Substitutions in a minibinder against a Halogranum CARDB protein

The surface this binder covers on the CARDB protein from Halogranum is mostly β-strand, with a short helix to one side. It offers an open strand edge, a patch of aromatic and aliphatic side chains, and a scattering of carboxylates. The binder is a miniprotein of 64 residues. All structures and binding effects described here are computed, not measured.

Target sequence, possibly one domain of the protein: MTAEVKVSEFDYGESDDGKLRVTATVRNETDEPTTVTLIANVTAGKGEKKQELDRSERFEIDDGSSADASFTFDVPYTRFERNGSLDLEVHSERQ

Starting binder: QRFRLPRLRGYRVIIEVLRPVIAEEADGRRRRYRLIRVIIVDPSGRRVILYYLHRNKEPIRLDV

Structure prediction before any mutation:
């Protein structure tokens, strides 16, 4: 069975407070409800002012369904937009 | 301004904001765009690399 849980869409933008907001849609393509941990790691800036932050969220997704996750990182949006990276990793807990 | 990913097997998505590029719009004006590299990694470790141009509207995907 090659069914999996994956990120199908993402977006990033500026929050009301000028911080980085990231949203992602995770799709459960398996045939059973799956508990998912979505890990978001953000890097912004270079050199001594480089920031690295992570957030994670755990949620359950019914079979064939999707769920949205949203993170706000304490990083100025302009710093990310100028020189940043975002790493989204899906960890499914299939027992 | 959602980035829609192609239907690929992938458990990890890496998004990198690269140096800006200059591209010409349909009206003939040259504008500065953010170049966004998206790397999709499947469970076997295989990678698919996509590029987007983004300014203030819907991102424009450069790869098919």
């Amino acid at each position: 069975m090659t069914a999996e849980v994956k990120v199908s869409e993402f977006d990033y933008g500026e929050s009301d407070d000028g911080k980085l907001r990231v949203t992602a849609t995770v799709r459960n393509e398996t045939d059973e409800p799956t508990t998912v941990t979505l890990i978001a790691n953000v890097t912004a800036g270079k050199g001594e002012k480089k920031q690295e932050l992570d957030r994670s969220e755990r949620f359950e997704i019914d079979d064939g369904s999707s769920a949205d996750a949203s993170f706000t990182f304490d990083v100025p949006y302009t710093r990310f937009e100028r020189n940043g990276s975002l790493d989204l990793e899906v960890h499914s807990e299939r027992q | 301004q959602r980035f829609r990913l192609p239907r690929l097997r992938g458990y990890r998505v890496i998004i990198e904001v690269l140096r800006p590029v200059i591209a010409e719009e349909a009206d003939g004006r040259r504008r500065r765009y953010r170049l966004i590299r998206v790397i999709i990694v499947d469970p076997s470790g295989r990678r698919v690399i996509l590029y987007y141009l983004h300014r203030n509207k819907e991102p424009i995907r450069l790869d098919v």

In the starting model, the binder's first strand pairs with the target from Gly84 to Val90, while its N-terminal loop runs alongside target Glu4 to Tyr12. Each mutant is made from the incumbent, the best design up to that point, and compared with it.

1. Following p.Tyr11Phe, predicted binding is essentially unaltered. In the loop just before the binder's first strand, either ring rests against target Glu89, and the main-chain hydrogen bond to target Val90 persists. The hydroxyl therefore seems dispensable. The starting design remains the incumbent.

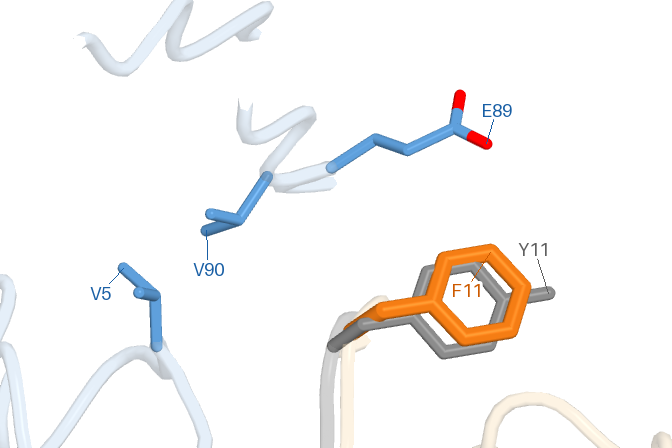
Close-up of p.Tyr11Phe, with the old side chain gray, the new one orange, and target Val5, Glu89 and Val90 blue. Here and below, any dashes link polar atoms that lie close in one sampled model; the text follows the consensus of the predictions, so the two can differ.

2. Next to the incumbent, the p.Val38Ile mutant is predicted to bind worse. Both residues reach from the second strand to the ring of target Phe10, so the partner is unchanged. The extra methylene may crowd a spot that valine already fills. Valine stays.

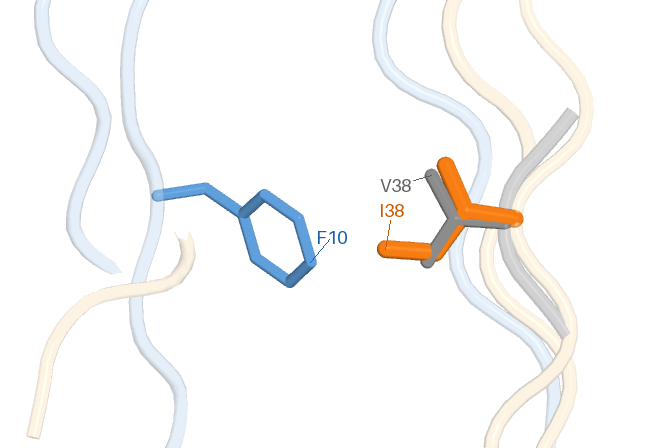
The p.Val38Ile substitution beside target Phe10.

3. The computed affinity of the p.Ile36Gln mutant sinks far below the incumbent's. Binder Ile36, also on the second strand, only grazes target Tyr12, yet with glutamine the binder can no longer be placed reliably. There are thus no new contacts to interpret, but a flexible polar amide may be a poor replacement for a compact, strand-favoring hydrophobe beside an aromatic patch. Isoleucine is kept.

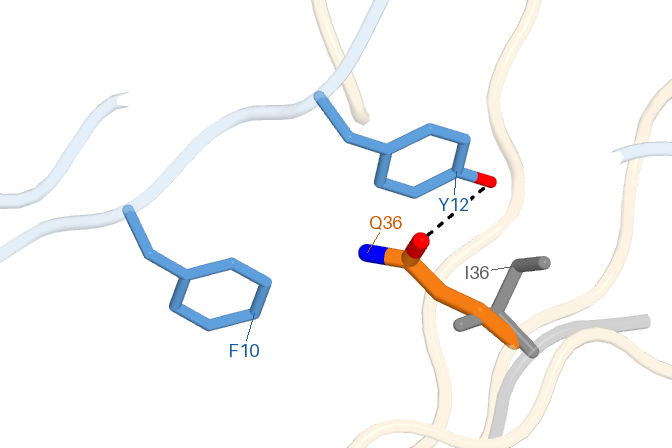
The p.Ile36Gln substitution with target Phe10 and Tyr12.

4. With p.Leu8Asn in place, predicted binding rises. This loop residue hydrogen-bonds through its backbone to target Lys6 before and after, and binder Gly10 actually loses its backbone bond to target Glu4. The contacts do not explain the gain, though asparagine may suit the loop's conformation or exposure better than leucine. This mutant becomes the incumbent.

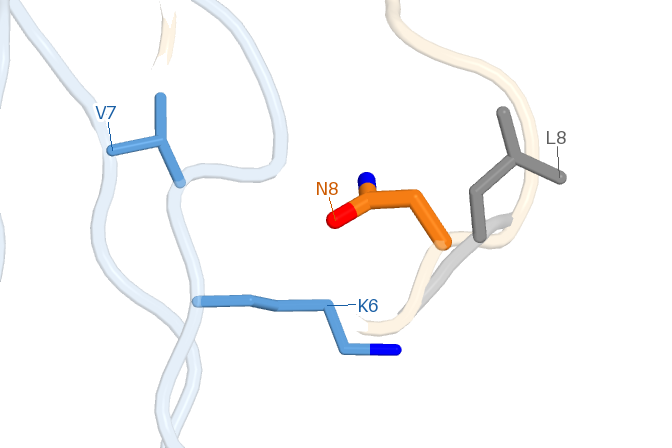
The p.Leu8Asn substitution with target Lys6 and Val7.

5. Following p.Leu5Phe, modelled binding is reduced. Like leucine, phenylalanine at this loop position lies against target Val7, Ser8 and Phe10 and shares a main-chain hydrogen bond with that serine. The larger, stiffer ring finds no new partner and perhaps fits the same surface less comfortably. Leucine is retained.

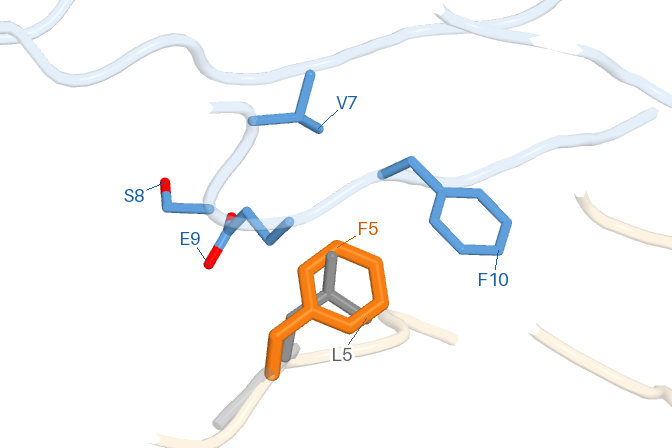
The p.Leu5Phe substitution alongside target Val7, Ser8, Glu9 and Phe10.

6. Compared with the incumbent, the p.Arg9Leu mutant is expected to bind less well. The loop arginine forms a salt bridge with target Glu4, whereas leucine merely brushes target Thr2, Lys6 and Val7. Binder Asn8 also loses its bond to target Lys6, and binder Tyr11 comes away from target Glu89. The charge pair plausibly steadies this whole stretch, and arginine stays.

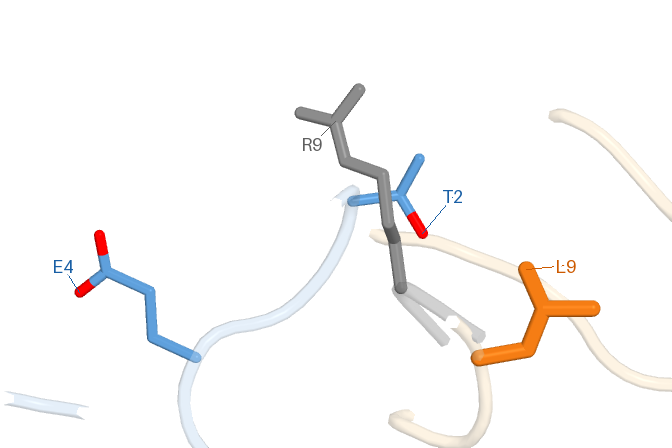
The p.Arg9Leu substitution with target Thr2 and Glu4.

7. The predicted affinity of the p.Gly10Ile mutant drops below the incumbent's. Glycine sits lightly against target Val5 and Lys6, while isoleucine makes a backbone hydrogen bond to target Glu4. In addition, the backbone of binder Arg7 bonds to target Lys6, and binder Tyr11 meets target His91. These gains cannot account for the drop; a β-branched residue may strain a loop that needs glycine's freedom. Glycine is kept.

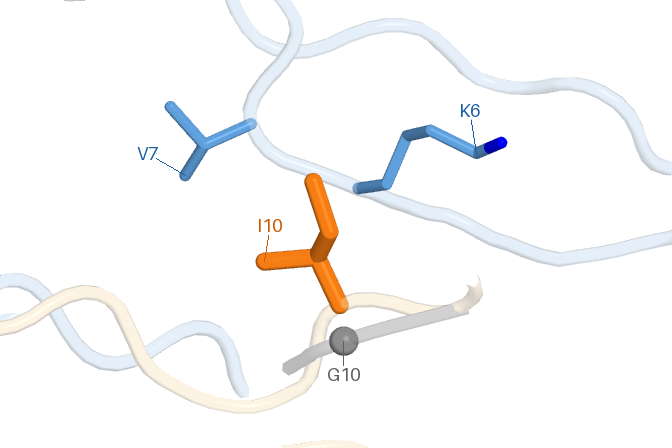
The p.Gly10Ile substitution with target Lys6 and Val7.

8. With p.Gln1Lys in place, computed binding stays level. The binder's first residue trades a glancing contact with target Asp11 for an equally faint one with target Phe10. A positive charge might suit this acidic target, but at a presumably mobile chain end it forms no salt bridge. The incumbent stands.

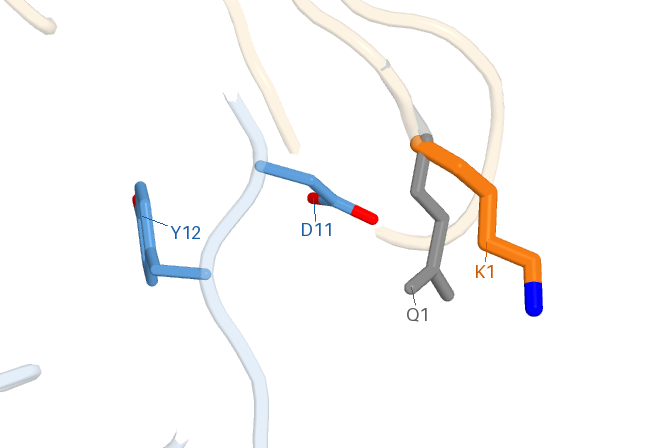
The p.Gln1Lys substitution with target Asp11 and Tyr12.

9. Following p.Pro59Arg, predicted binding is enhanced. Proline, in the fourth strand, has no lasting contact with the target, whereas arginine forms a salt bridge to target Asp11. Binder His54 now leans on and hydrogen-bonds to target Tyr12, and binder Val17 reaches target Glu81. The benefit could come from these contacts or simply from relieving a strand of proline. The substitution is carried forward with Asn8.

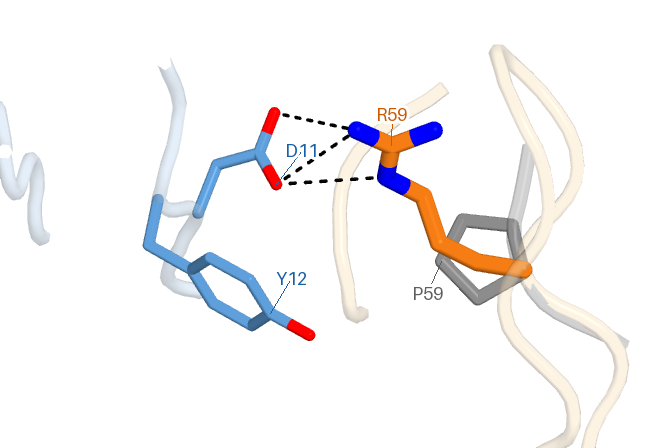
The p.Pro59Arg substitution with target Asp11 and Tyr12.

10. Next to the new incumbent, the p.Phe3Lys mutant is predicted to bind about equally well. Binder Phe3 lies on target Phe10 and Tyr12 in the starting model, but has no settled partner by this stage, and neither does lysine. That probably explains why the loop can spare the ring. Binder Arg59 picks up a salt bridge to target Glu9 and contact with target Phe10, without evident benefit. Phenylalanine stays.

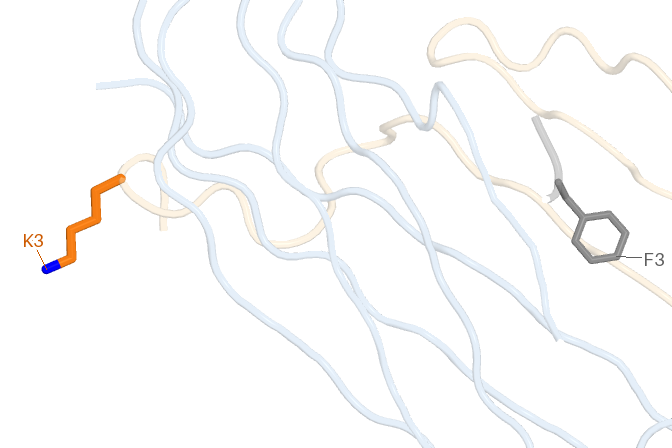
The p.Phe3Lys substitution, with the old binder superposed on the new pose and no target residue near enough to draw.

11. The modelled affinity of the p.Arg7Trp mutant sinks below the incumbent's. Neither loop residue holds on to the target in these models, and binder Arg4 even gains a salt bridge to target Glu9, so direct contacts offer no explanation. Giving up a positive charge near an acidic surface, or exposing a large indole, may be the cost. Arginine is retained.

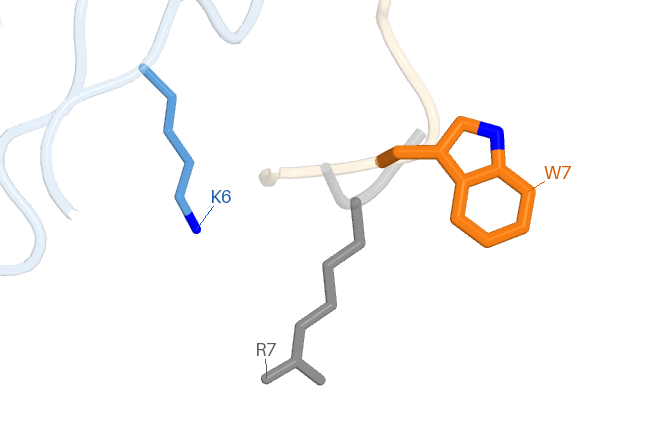
The p.Arg7Trp substitution near target Lys6.

12. With p.Lys57Gly in place, predicted binding rises. Neither residue engages the target, so the effect appears indirect. The position lies in the loop between the third and fourth strands, where glycine could ease the turn and help seat binder His54 and Arg59. Gly57 joins Asn8 and Arg59 in the incumbent.

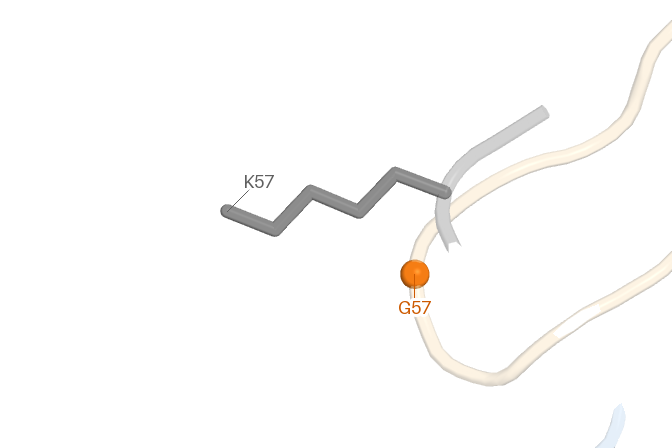
The p.Lys57Gly substitution, with no target residue close enough to show.

13. Following p.Asp42Val, computed binding is much the same. This second-strand aspartate just skims target Glu4, and valine makes no persistent contact. Separating two carboxylates could help in principle, but the position seems too peripheral for that to matter. The substitution is not adopted.

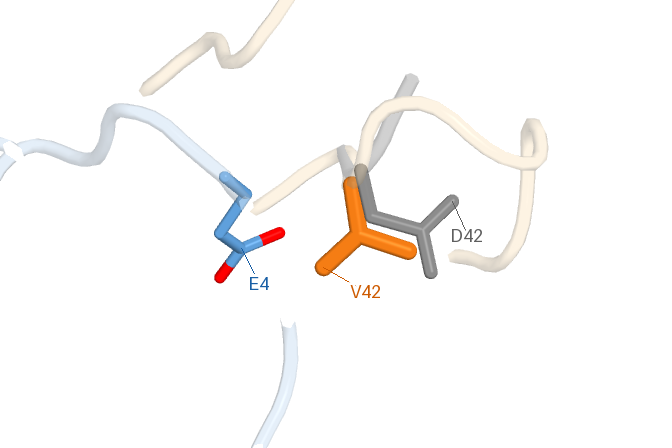
The p.Asp42Val substitution near target Glu4.

14. Set against the incumbent, the p.Arg7Lys mutant is expected to bind about as well. In the current model, binder Arg7 lies against target Glu93 and forms a salt bridge with it, whereas lysine only grazes target His91. Since losing that bridge has little effect, positive charge may matter more here than a particular pairing. The incumbent is unchanged.

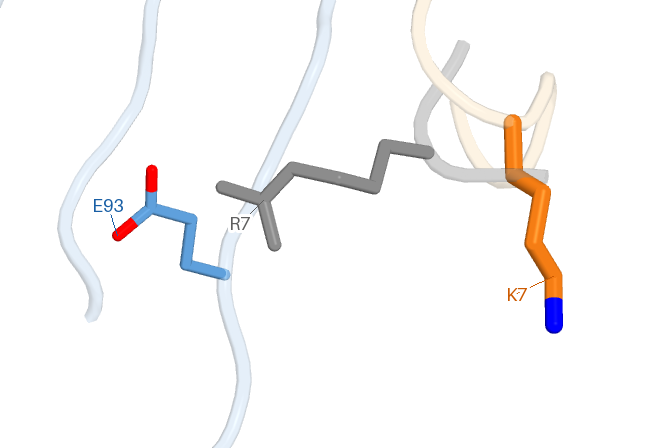
The p.Arg7Lys substitution with target Glu93.

15. The predicted affinity of the p.Val17Pro mutant stays level with the incumbent's. Proline preserves this first-strand position's packing against target Phe80, Glu81 and Gly84 but, having no amide hydrogen, gives up the main-chain bond to that glycine. Binder Val13 also loses its packing against target Leu88. Apolar contact with the helix apparently suffices at this end of the pairing. Valine is kept.

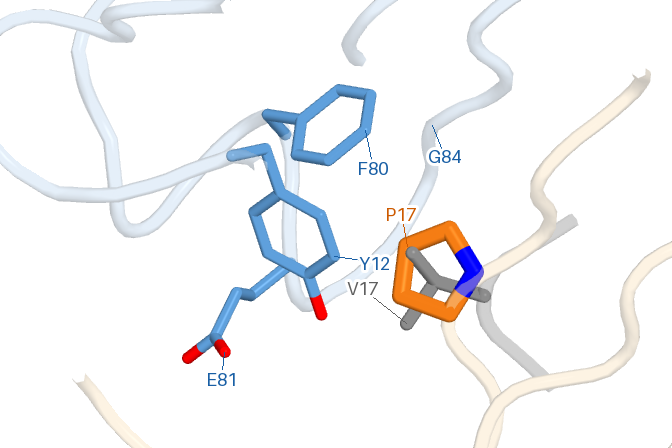
The p.Val17Pro substitution among target Tyr12, Phe80, Glu81 and Gly84.

16. With p.Arg7Asn in place, modelled binding falls steeply. The salt bridge to target Glu93 gives way to a hydrogen bond with target Lys6, and the binder moves on the target. Binder Arg2 finds target Asp11, Thr25 and Asp68, but binder Tyr11 leaves target Lys6 and Val7, and binder Val13 leaves target Phe10. With lysine tolerated and both neutral replacements penalized, the position appears to need a cation. Arginine stays.

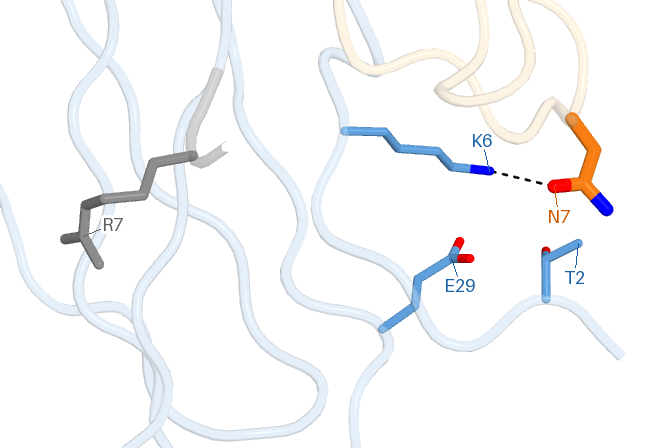
The p.Arg7Asn substitution with target Thr2, Lys6 and Glu29, the old binder overlaid on the new pose.

17. Following p.Ile36Phe, predicted binding is greatly reduced. Isoleucine by now sits against target Tyr12, and the mutant yields no trustworthy arrangement of the complex. Taken with the glutamine result, this suggests that hydrophobicity alone is insufficient, and that the size and β-branched shape of isoleucine matter on the second strand. The incumbent holds.

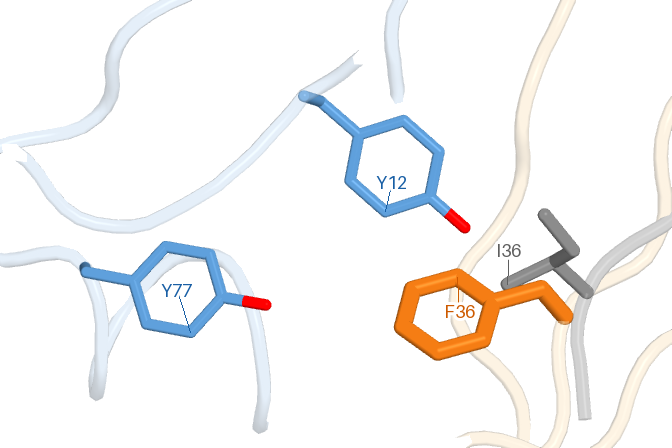
The p.Ile36Phe substitution with target Tyr12 and Tyr77.

18. Next to the incumbent, the p.His54Arg mutant is predicted to bind worse. From the third strand, histidine hydrogen-bonds to target Asp11 and to both the side chain and backbone of target Tyr12, on which it also rests. Arginine keeps that packing and the backbone bond, forms salt bridges with target Asp11 and Glu81, and bonds to target Tyr77. However, the bond to the target Tyr12 side chain goes, and binder Val17 loses its packing against target Gly84. A compact fit may count for more than added charge pairs, and histidine is retained.

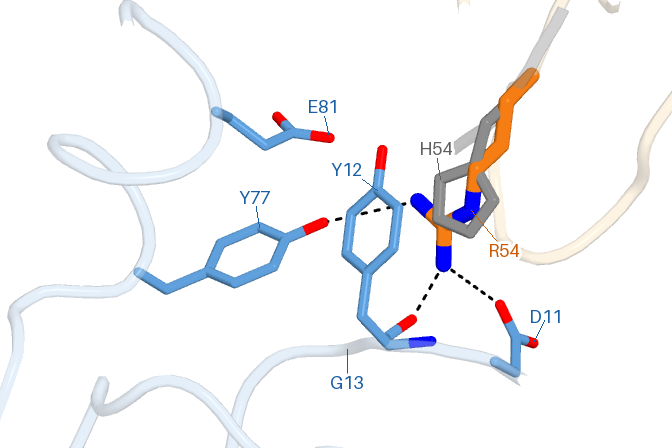
The p.His54Arg substitution among target Asp11, Tyr12, Gly13, Tyr77 and Glu81.

19. The computed affinity of the p.Arg59Ala mutant stays about level with the incumbent's. Arginine at this point lies on target Phe10 and bonds to its backbone, and alanine does neither. The binder repositions, its Arg2 engaging target Glu9 and Phe10, while its Tyr11 leaves target Lys6 and Val7 and its Val13 leaves target Phe10. The earlier gain here may owe more to removing proline than to adding arginine, although binder Arg2 could be compensating. Arginine remains.

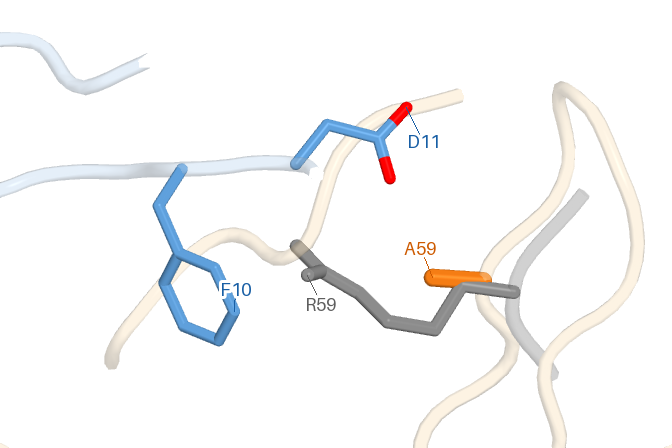
The p.Arg59Ala substitution with target Phe10 and Asp11.

The best design of the series is mutant 12, which carries p.Leu8Asn, p.Lys57Gly and p.Pro59Arg. It is predicted to bind far better than the starting binder, and its interface is modelled with confidence.

Final binder: QRFRLPRNRGYRVIIEVLRPVIAEEADGRRRRYRLIRVIIVDPSGRRVILYYLHRNGERIRLDV

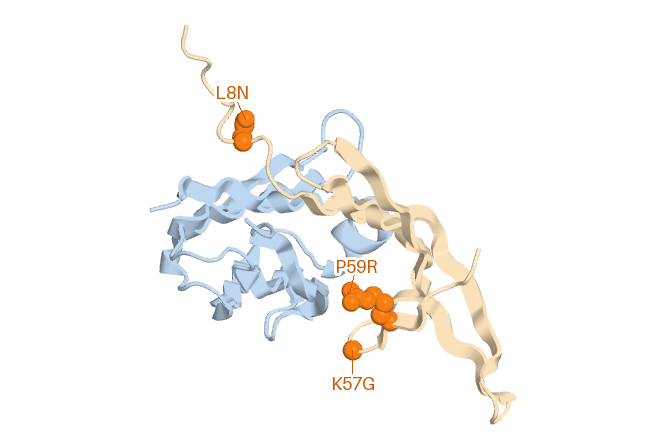
The whole final complex, with the target pale blue, the binder pale orange, and side chains that differ from the start as orange spheres.

Against this target, the predictions favor a binder that pairs with the open strand edge and covers the neighboring aromatics with closely fitting side chains. Binder Tyr11, Val13, Ile15 and Val17 make main-chain hydrogen bonds to target Val90, Leu88, Leu86 and Gly84, respectively, while binder Arg12 forms a salt bridge with target Asp87. The ends of this stretch allow some latitude, accepting phenylalanine at 11 and proline at 17. Over target Phe10 and Tyr12, the preferred binder residues are valine at 38, isoleucine at 36 and histidine at 54. Binder positions 12, 13 and 15, like Arg34 against target Glu81, are never varied, so their roles rest on the modelled contacts alone.

Around that core, the predictions favor a positive side chain at binder position 7, arginine at 9, asparagine over leucine at 8, glycine at loop positions 10 and 57, and probably a residue other than proline at 59. They disfavor extra bulk at 5, 38 and 54, a polar or aromatic replacement at 36, and neutral residues in place of the arginines at 7 and 9. Added contacts alone are a poor guide: predicted binding seems to depend as much on side-chain fit and on a backbone that sits easily in its bound shape.